# Side-chain swaps in a minibinder against LAMTOR5

The target is late endosomal/lysosomal adaptor and MAPK and MTOR activator 5 (LAMTOR5) from Psoroptidia.

Target sequence: MERKIAKICKETLSSSESKLGIIVTDMNGLCLATDGCGDKNLAPTLLKIIQSANKLDENKKESMAIRIDCQDHYINVKQHNNVIVAVYDRY

Starting binder: QLNLKGLIIKIRLGPTKELLDPNSKAYKIALNALQTIVANIILMFFPDLSDEEKKKLIDKVKEEFKKSVKEYLKKNPKKSEYDFLNLEFILEAQ

Folding the sequences together gives this model.
């Protein structure tokens, strides 16, 4: 599990120069991996955000994605299987 | 200390008819979920805000959600359920 998560983090950040950071969090709020400007202390907060967002989907077919637009970057948060991934991206 | 001049919160909601009906359980659940989402985003970017200031921001977001649903229904009475609601809120840093 841990090696696959670290690989996903590296592949995500290497996929584009615009990727600034990543946080991967389990379904208990524990940070499993972080890279770049990702702050591991945000893992419990990201979990609560996605759990609340999943309540907005009446059918629960797909996990919700949340985009937080900041001044000079944006953050995409989504659940992939049993982990929550937040990616910091440059405009 | 970093100054965040403005935070635009964009929440993209999936297609659902029940989110557009203010009397539905889904609409009420959405308001509570949105409140929780915004509270946690505020914690991420403005952790030092007082409880009173947090409440004002959360109430503002809830009112913008209600307005956005009303506006969507006015403009799109027959729109496909594949359209998304986009909610934008500007949160001012101090």
């Amino acid at each position: 599990m841990e090696r696959k998560i670290a690989k996903i983090c590296k592949e995500t950040l290497s996929s584009s120069e615009s990727k600034l950071g990543i946080i991967v969090t389990d379904m208990n709020g524990l940070c499993l991996a972080t890279d770049g400007c990702g702050d591991k202390n945000l893992a419990p907060t990201l979990l609560k955000i996605i759990q609340s967002a999943n309540k907005l989907d009446e059918n629960k077919k797909e996990s919700m994605a949340i985009r937080i637009d900041c001044q000079d970057h944006y953050i995409n948060v989504k659940q992939h299987n049993n982990v929550i991934v937040a990616v910091y991206d440059r405009y | 200390q970093l100054n965040l001049k403005g935070l635009i919160i964009k929440i993209r909601l999936g297609p659902t008819k029940e989110l557009l009906d203010p009397n539905s359980k889904a609409y009420k659940i959405a308001l509570n979920a949105l409140q929780t989402i915004v509270a946690n985003i505020i914690l991420m970017f403005f952790p030092d805000l007082s409880d009173e200031e947090k409440k004002k921001l959360i109430d503002k977001v809830k009112e913008e959600f209600k307005k956005s649903v009303k506006e969507y229904l006015k403009k799109n009475p027959k729109k496909s359920e594949y359209d998304f609601l986009n909610l934008e809120f500007i949160l001012e840093a101090q």

All structures and outcomes here come from computational prediction, not from measurement.

## R12H/A33K

The binder's Arg12, on its first strand, grazes target Met64, while Ala33, on its first helix, rests against target Ser52 and Leu56. What happens with histidine and lysine in their places?

Prediction: Affinity is lower, and the variant finds no reliable binding pose. A long, charged lysine may not fit where alanine sits, but either swap could be responsible.

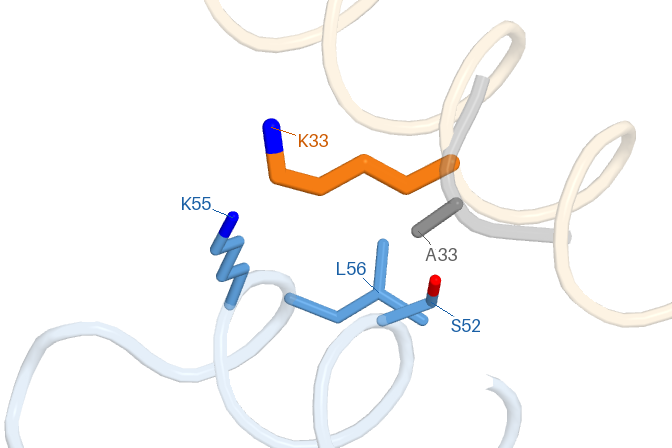
A33K beside target Ser52, Lys55 and Leu56, with the old side chain in gray, the new one in orange and target residues in blue. Dashes in these pictures mark polar contacts in a single prediction; some don't hold up in repeat predictions, and the text doesn't count them.

## L2N/L7V

Binder Leu2 lies in a loop with no lasting target contact, and Leu7, on the strand, touches target Cys70. How does the design fare with asparagine and valine?

Prediction: A large predicted gain makes this variant the current lead. Val7 now meets target Ile68, and binder Leu13 and Ile37 pick up target Met64 and Ile66, respectively. Valine favors extended backbones and may seat the strand better. Asn2 still makes no stable contact, though its contribution cannot be separated out.

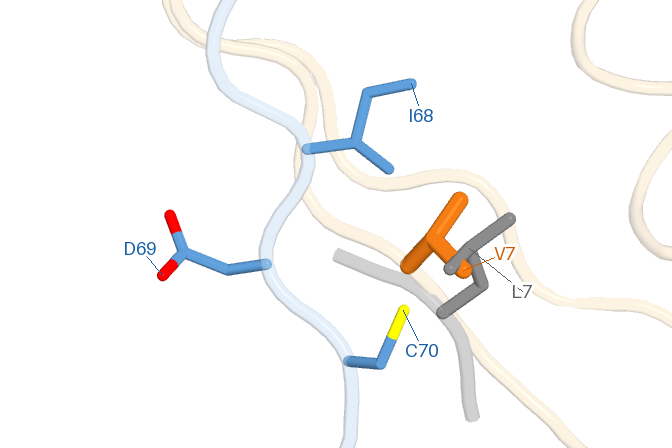
L7V with target Ile68, Asp69 and Cys70.

## I41T

In the current lead, the helix's Ile41 lies against target Ile49 and Ile68. Can the smaller, polar threonine stand in?

Prediction: Predicted affinity falls. Thr41 only brushes Ile49, and binder Ile11 and Ile37 lose target Ile66, although a hydrogen bond appears between binder Gly14 and target Asn59. This nonpolar patch probably needs a fuller hydrophobic side chain.

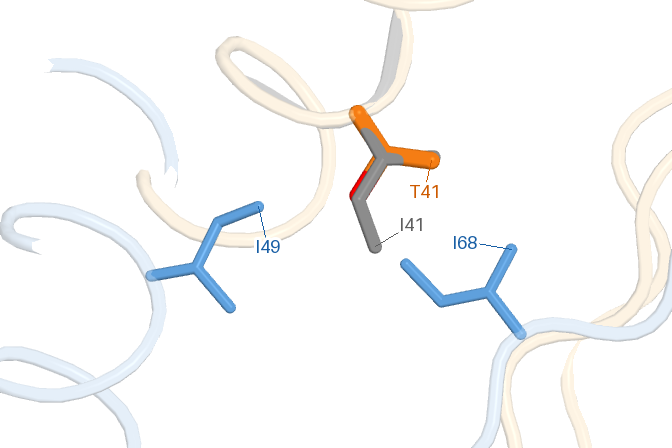
I41T with target Ile49 and Ile68.

## I8V

Binder Ile8 forms a backbone hydrogen bond with the backbone of target Asp69. What does trimming it to valine do?

Prediction: Predicted affinity is essentially unchanged, so Ile8 stays. Val8 makes the same bond, which suggests that isoleucine's extra carbon matters little.

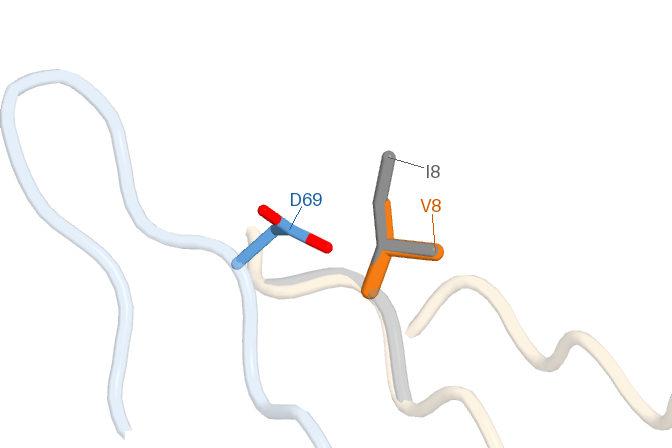
I8V with target Asp69.

## K10N

Binder Lys10 pairs its backbone with target Arg67. Its positive charge sits near that arginine's but also forms a salt bridge with target Asp69. How does neutral asparagine compare?

Prediction: The result is a large predicted loss. Asn10 bonds to the backbone of target Ala65 instead, and binder contacts with target Met64 and Ile66 disappear. Asparagine is short and a poor strand former, so it may fail to keep the strands aligned.

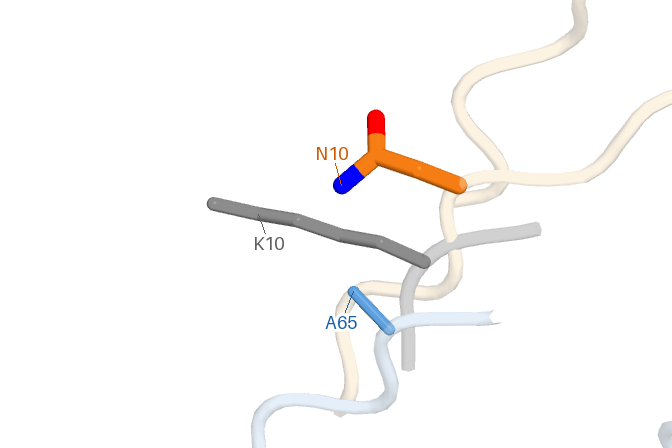
K10N with target Ala65, the old binder overlaid on the new pose.

## I29M/F45L

On the binder's helix, Ile29 touches target Lys55, and Phe45 covers target Ile68 and Cys70. What follows from methionine at 29 and leucine at 45?

Prediction: This pair lowers predicted affinity. Met29 has no persistent partner, Leu45 retains only Cys70, and binder Val7 also loses Ile68. Thinner packing around Ile68 is a plausible cause, though neither swap is tested alone.

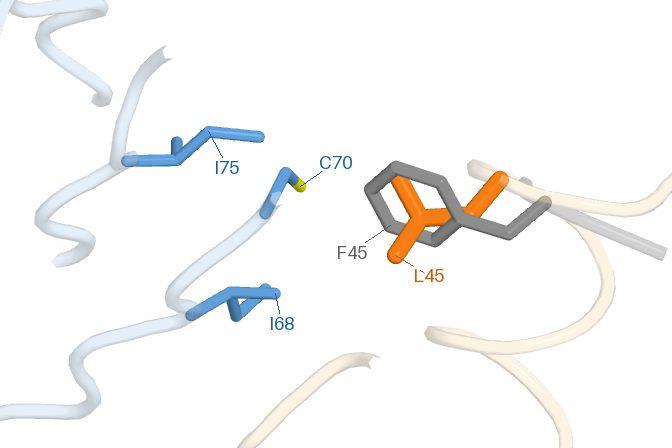
F45L with target Ile68, Cys70 and Ile75.

## I8L

Binder Ile8, bonded through its backbone to target Asp69, now becomes its isomer leucine. Does the position of the branch matter?

Prediction: Predicted affinity drops sharply. Leu8 keeps the bond and even leans on Asp69, but binder Lys10 loses its salt bridge there, and contacts with target Ile66 and Lys55 lapse. Isoleucine and valine both branch at the beta carbon, next to the backbone, and that shape probably steadies the strand.

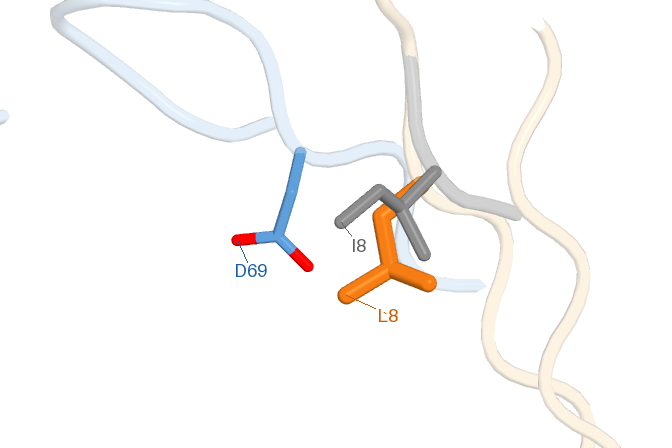
I8L with target Asp69.

## I9E/A30F

The binder's Ile9 lightly touches target Ile66 and Arg67, and its Ala30 just reaches target Leu56. What do glutamate and phenylalanine bring?

Prediction: They bring a predicted loss. Phe30 presses on Leu56, and the binder shifts so that its strand pairs in a different register: Val7 now bonds to target Arg67, and Glu9 to target Ala65. Either the new charge or the added bulk could dislodge the earlier arrangement.

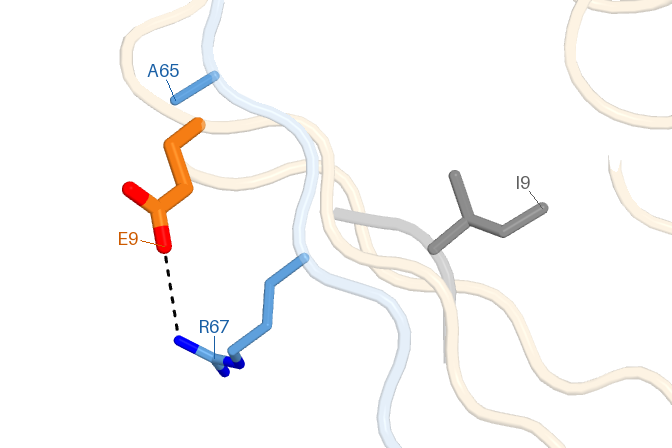
I9E with target Ala65 and Arg67, the old binder superimposed on the new pose.

## A30L

Binder Ala30 makes only glancing contact with target Leu56. What if it alone changes, to leucine?

Prediction: Predicted affinity is far lower, with no dependable pose. Alanine's light contact need not mean there is spare room, and a larger residue may disturb how the helix sits.

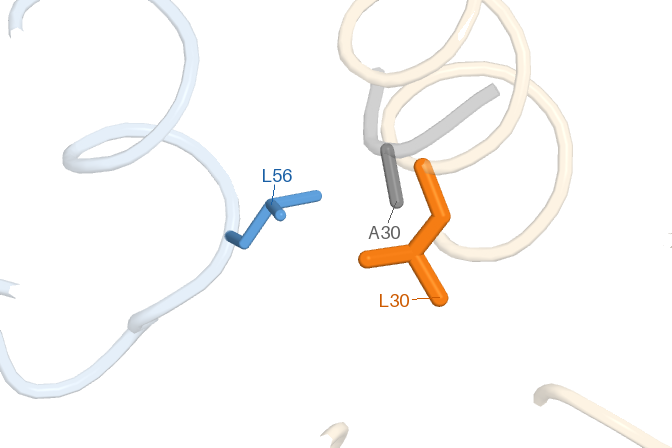
A30L with target Leu56.

## N40D

Binder Asn40 nestles against Thr45, Lys48 and Ile49 on the target's helix. How does aspartate, similar in shape but negatively charged, perform?

Prediction: It gives a large predicted loss. Asp40 keeps those neighbors and forms a salt bridge with Lys48, while binder Ile29 loses target Lys55 and binder Leu34 loses target Leu56. Partly burying a charge beside Ile49 may cost more than the bridge repays.

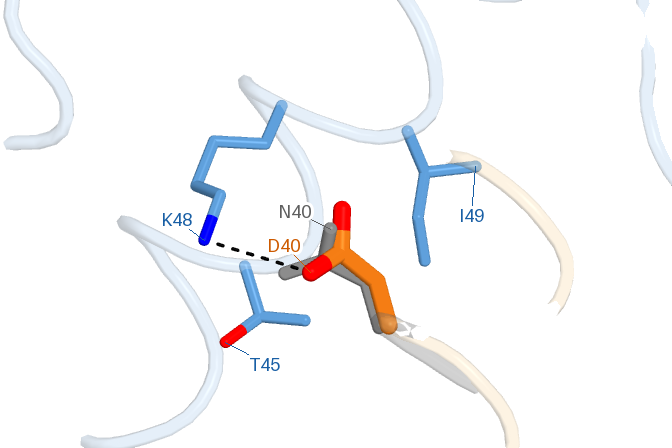
N40D with target Thr45, Lys48 and Ile49.

## A33T

Binder Ala33 faces target Ser52 and Leu56. What is the effect of the slightly larger threonine?

Prediction: Predicted affinity plunges, and the model cannot place the binder with confidence. The helices probably approach too closely here for anything much bigger than a methyl group, which also fits the earlier variant carrying Lys33.

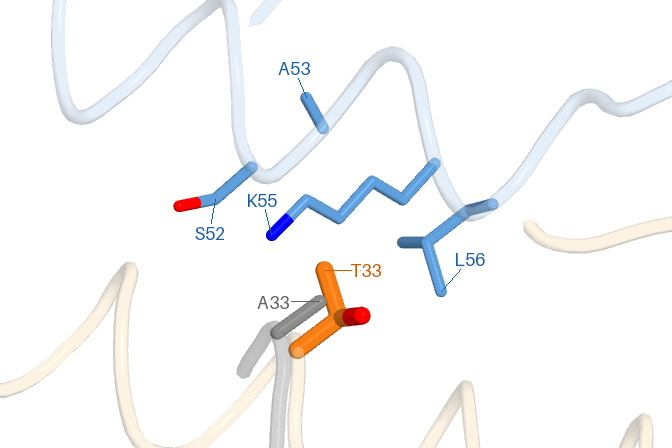
A33T with target Ser52, Ala53, Lys55 and Leu56.

## K10W

Binder Lys10 has its backbone bond to target Arg67 and its salt bridge to target Asp69. What changes with a large, uncharged tryptophan?

Prediction: There is no appreciable change in predicted affinity, and Lys10 is kept. Trp10 preserves the backbone bond, lies against Arg67 and hydrogen-bonds to Asp69. Positive charge therefore seems dispensable, and what lysine and tryptophan share, unlike asparagine, is that they maintain the pairing and reach Asp69.

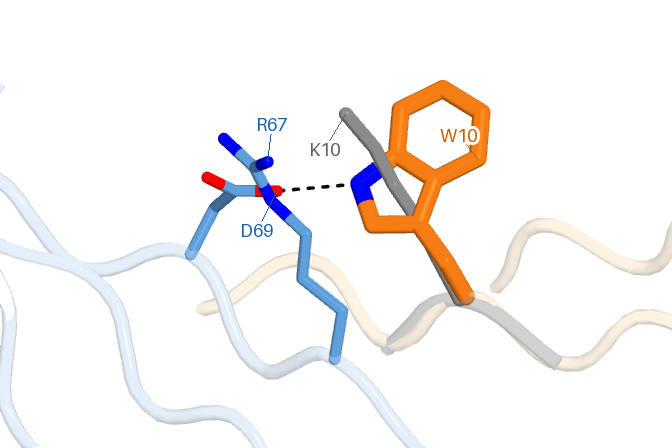
K10W with target Arg67 and Asp69.

## A30N

Binder Ala30, at the edge of target Leu56, becomes asparagine. How does a polar side chain fare here?

Prediction: The predicted loss is large. Asn30 contacts Leu56, but the binder gives up packing against target Lys55, Met64 and Ile66. Polar and nonpolar replacements both trail alanine, suggesting limited room. Size cannot explain everything, since the variant with bulkier Phe30, alongside Glu9, loses less.

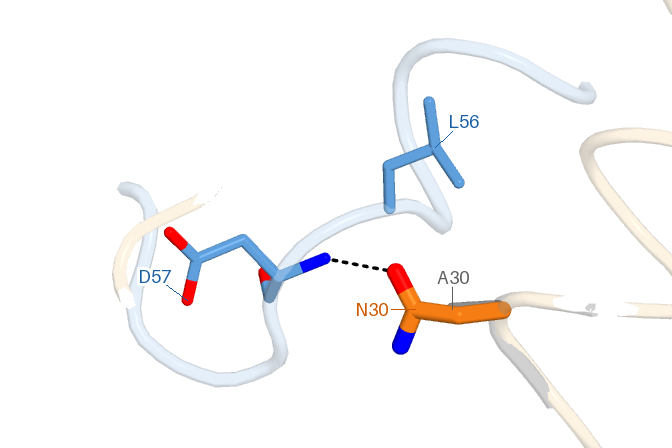
A30N with target Leu56 and Asp57.

## N40E/L87F

Binder Asn40 touches target Thr45, Lys48 and Ile49, whereas Leu87, on the binder's second strand, has no regular target contact. What do glutamate and phenylalanine do at these sites?

Prediction: Together they leave predicted affinity much lower. Glu40 forms a salt bridge with Lys48 but loses Thr45, and neighboring binder Ile41 loses Ile49. The echo of Asp40 suggests that negative charge is unwelcome, although Phe87, still without a target partner, could act through the binder's fold.

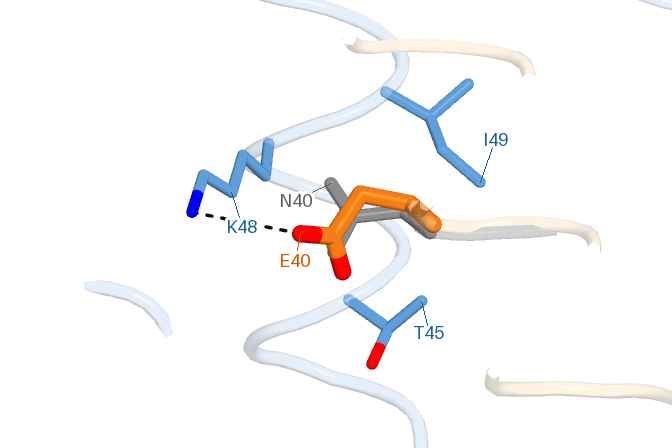
N40E with target Thr45, Lys48 and Ile49.

## I11M

On the binder's strand, Ile11 sits against target Leu56 and Ile66. How does flexible, unbranched methionine compare?

Prediction: Predicted affinity is higher, and this variant becomes the current lead. Met11 contacts target Met64 instead, while binder Ile37 picks up Leu56 and binder Ile29 lets go of target Lys55. The longer nonpolar side chain may let this hydrophobic cluster settle more comfortably.

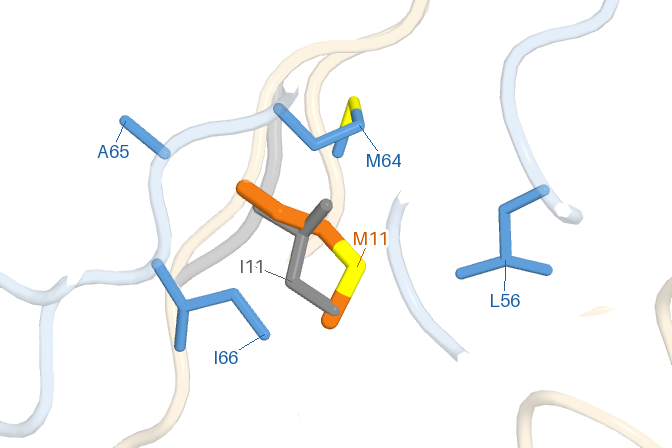
I11M with target Leu56, Met64, Ala65 and Ile66.

## M11K/M44L

In the current lead, Met11 touches target Met64, and Met44 spans target Leu42, Thr45 and Leu46. What happens with lysine at 11 and leucine at 44?

Prediction: A large predicted loss follows. Lys11 contacts target Asp57 and Met64 and bonds to the backbone of target Glu62, while Leu44 misses Leu46. The binder shifts, breaking the backbone bonds of Ile8 and Lys10 and forming others. Lysine may pull the strand toward polar partners, or leucine may lack reach; the variant cannot distinguish these explanations.

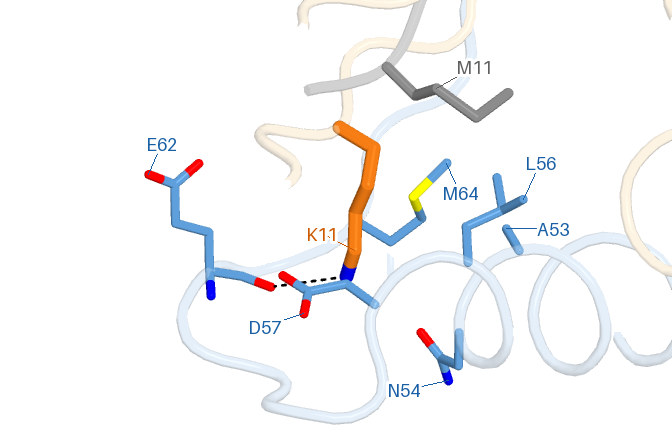
M11K with target Ala53, Asn54, Leu56, Asp57, Glu62 and Met64, the old binder overlaid on the new pose.

## The resulting design

The best design carries L2N/L7V/I11M. It has a confidently modelled interface and far higher predicted affinity than the starting binder.

Final binder: QNNLKGVIIKMRLGPTKELLDPNSKAYKIALNALQTIVANIILMFFPDLSDEEKKKLIDKVKEEFKKSVKEYLKKNPKKSEYDFLNLEFILEAQ

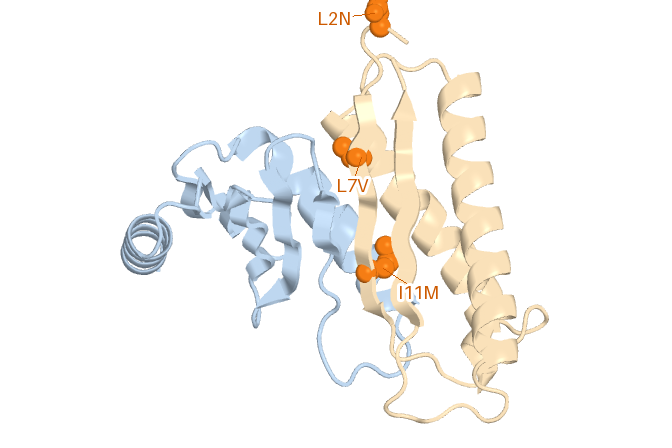
The whole final complex, with the target in pale blue, the binder in pale orange and side chains that differ from the start as orange spheres.

## What the predictions favor

The predictions favor a binder strand that pairs, through its positions 8 and 10, with the backbones of target Asp69 and Arg67. Binder position 8 suits beta-branched isoleucine or valine, and position 10 suits lysine or tryptophan, both able to reach Asp69. Nonpolar residues flank this pairing, with binder Val7 on target Ile68 and binder Met11 and Leu13 on target Met64.

The binder's helix does best with small alanines at 30 and 33, near target Leu56, and neutral asparagine at 40. Its larger hydrophobic residues cover the rest: Ile37 against target Leu56 and Ile66, Ile41 against target Ile49 and Ile68, Met44 against target Leu42 and Leu46, and Phe45 against target Ile68 and Cys70. Support for Met44 and Phe45 comes only from paired swaps, and Ile37 is never varied.

The changes to avoid are leucine at binder position 8, asparagine at 10, added bulk at 30 or 33, negative charge at 40 and a small polar residue at 41. A new salt bridge or contact does not by itself raise predicted affinity, especially when strand pairing or hydrophobic packing suffers elsewhere.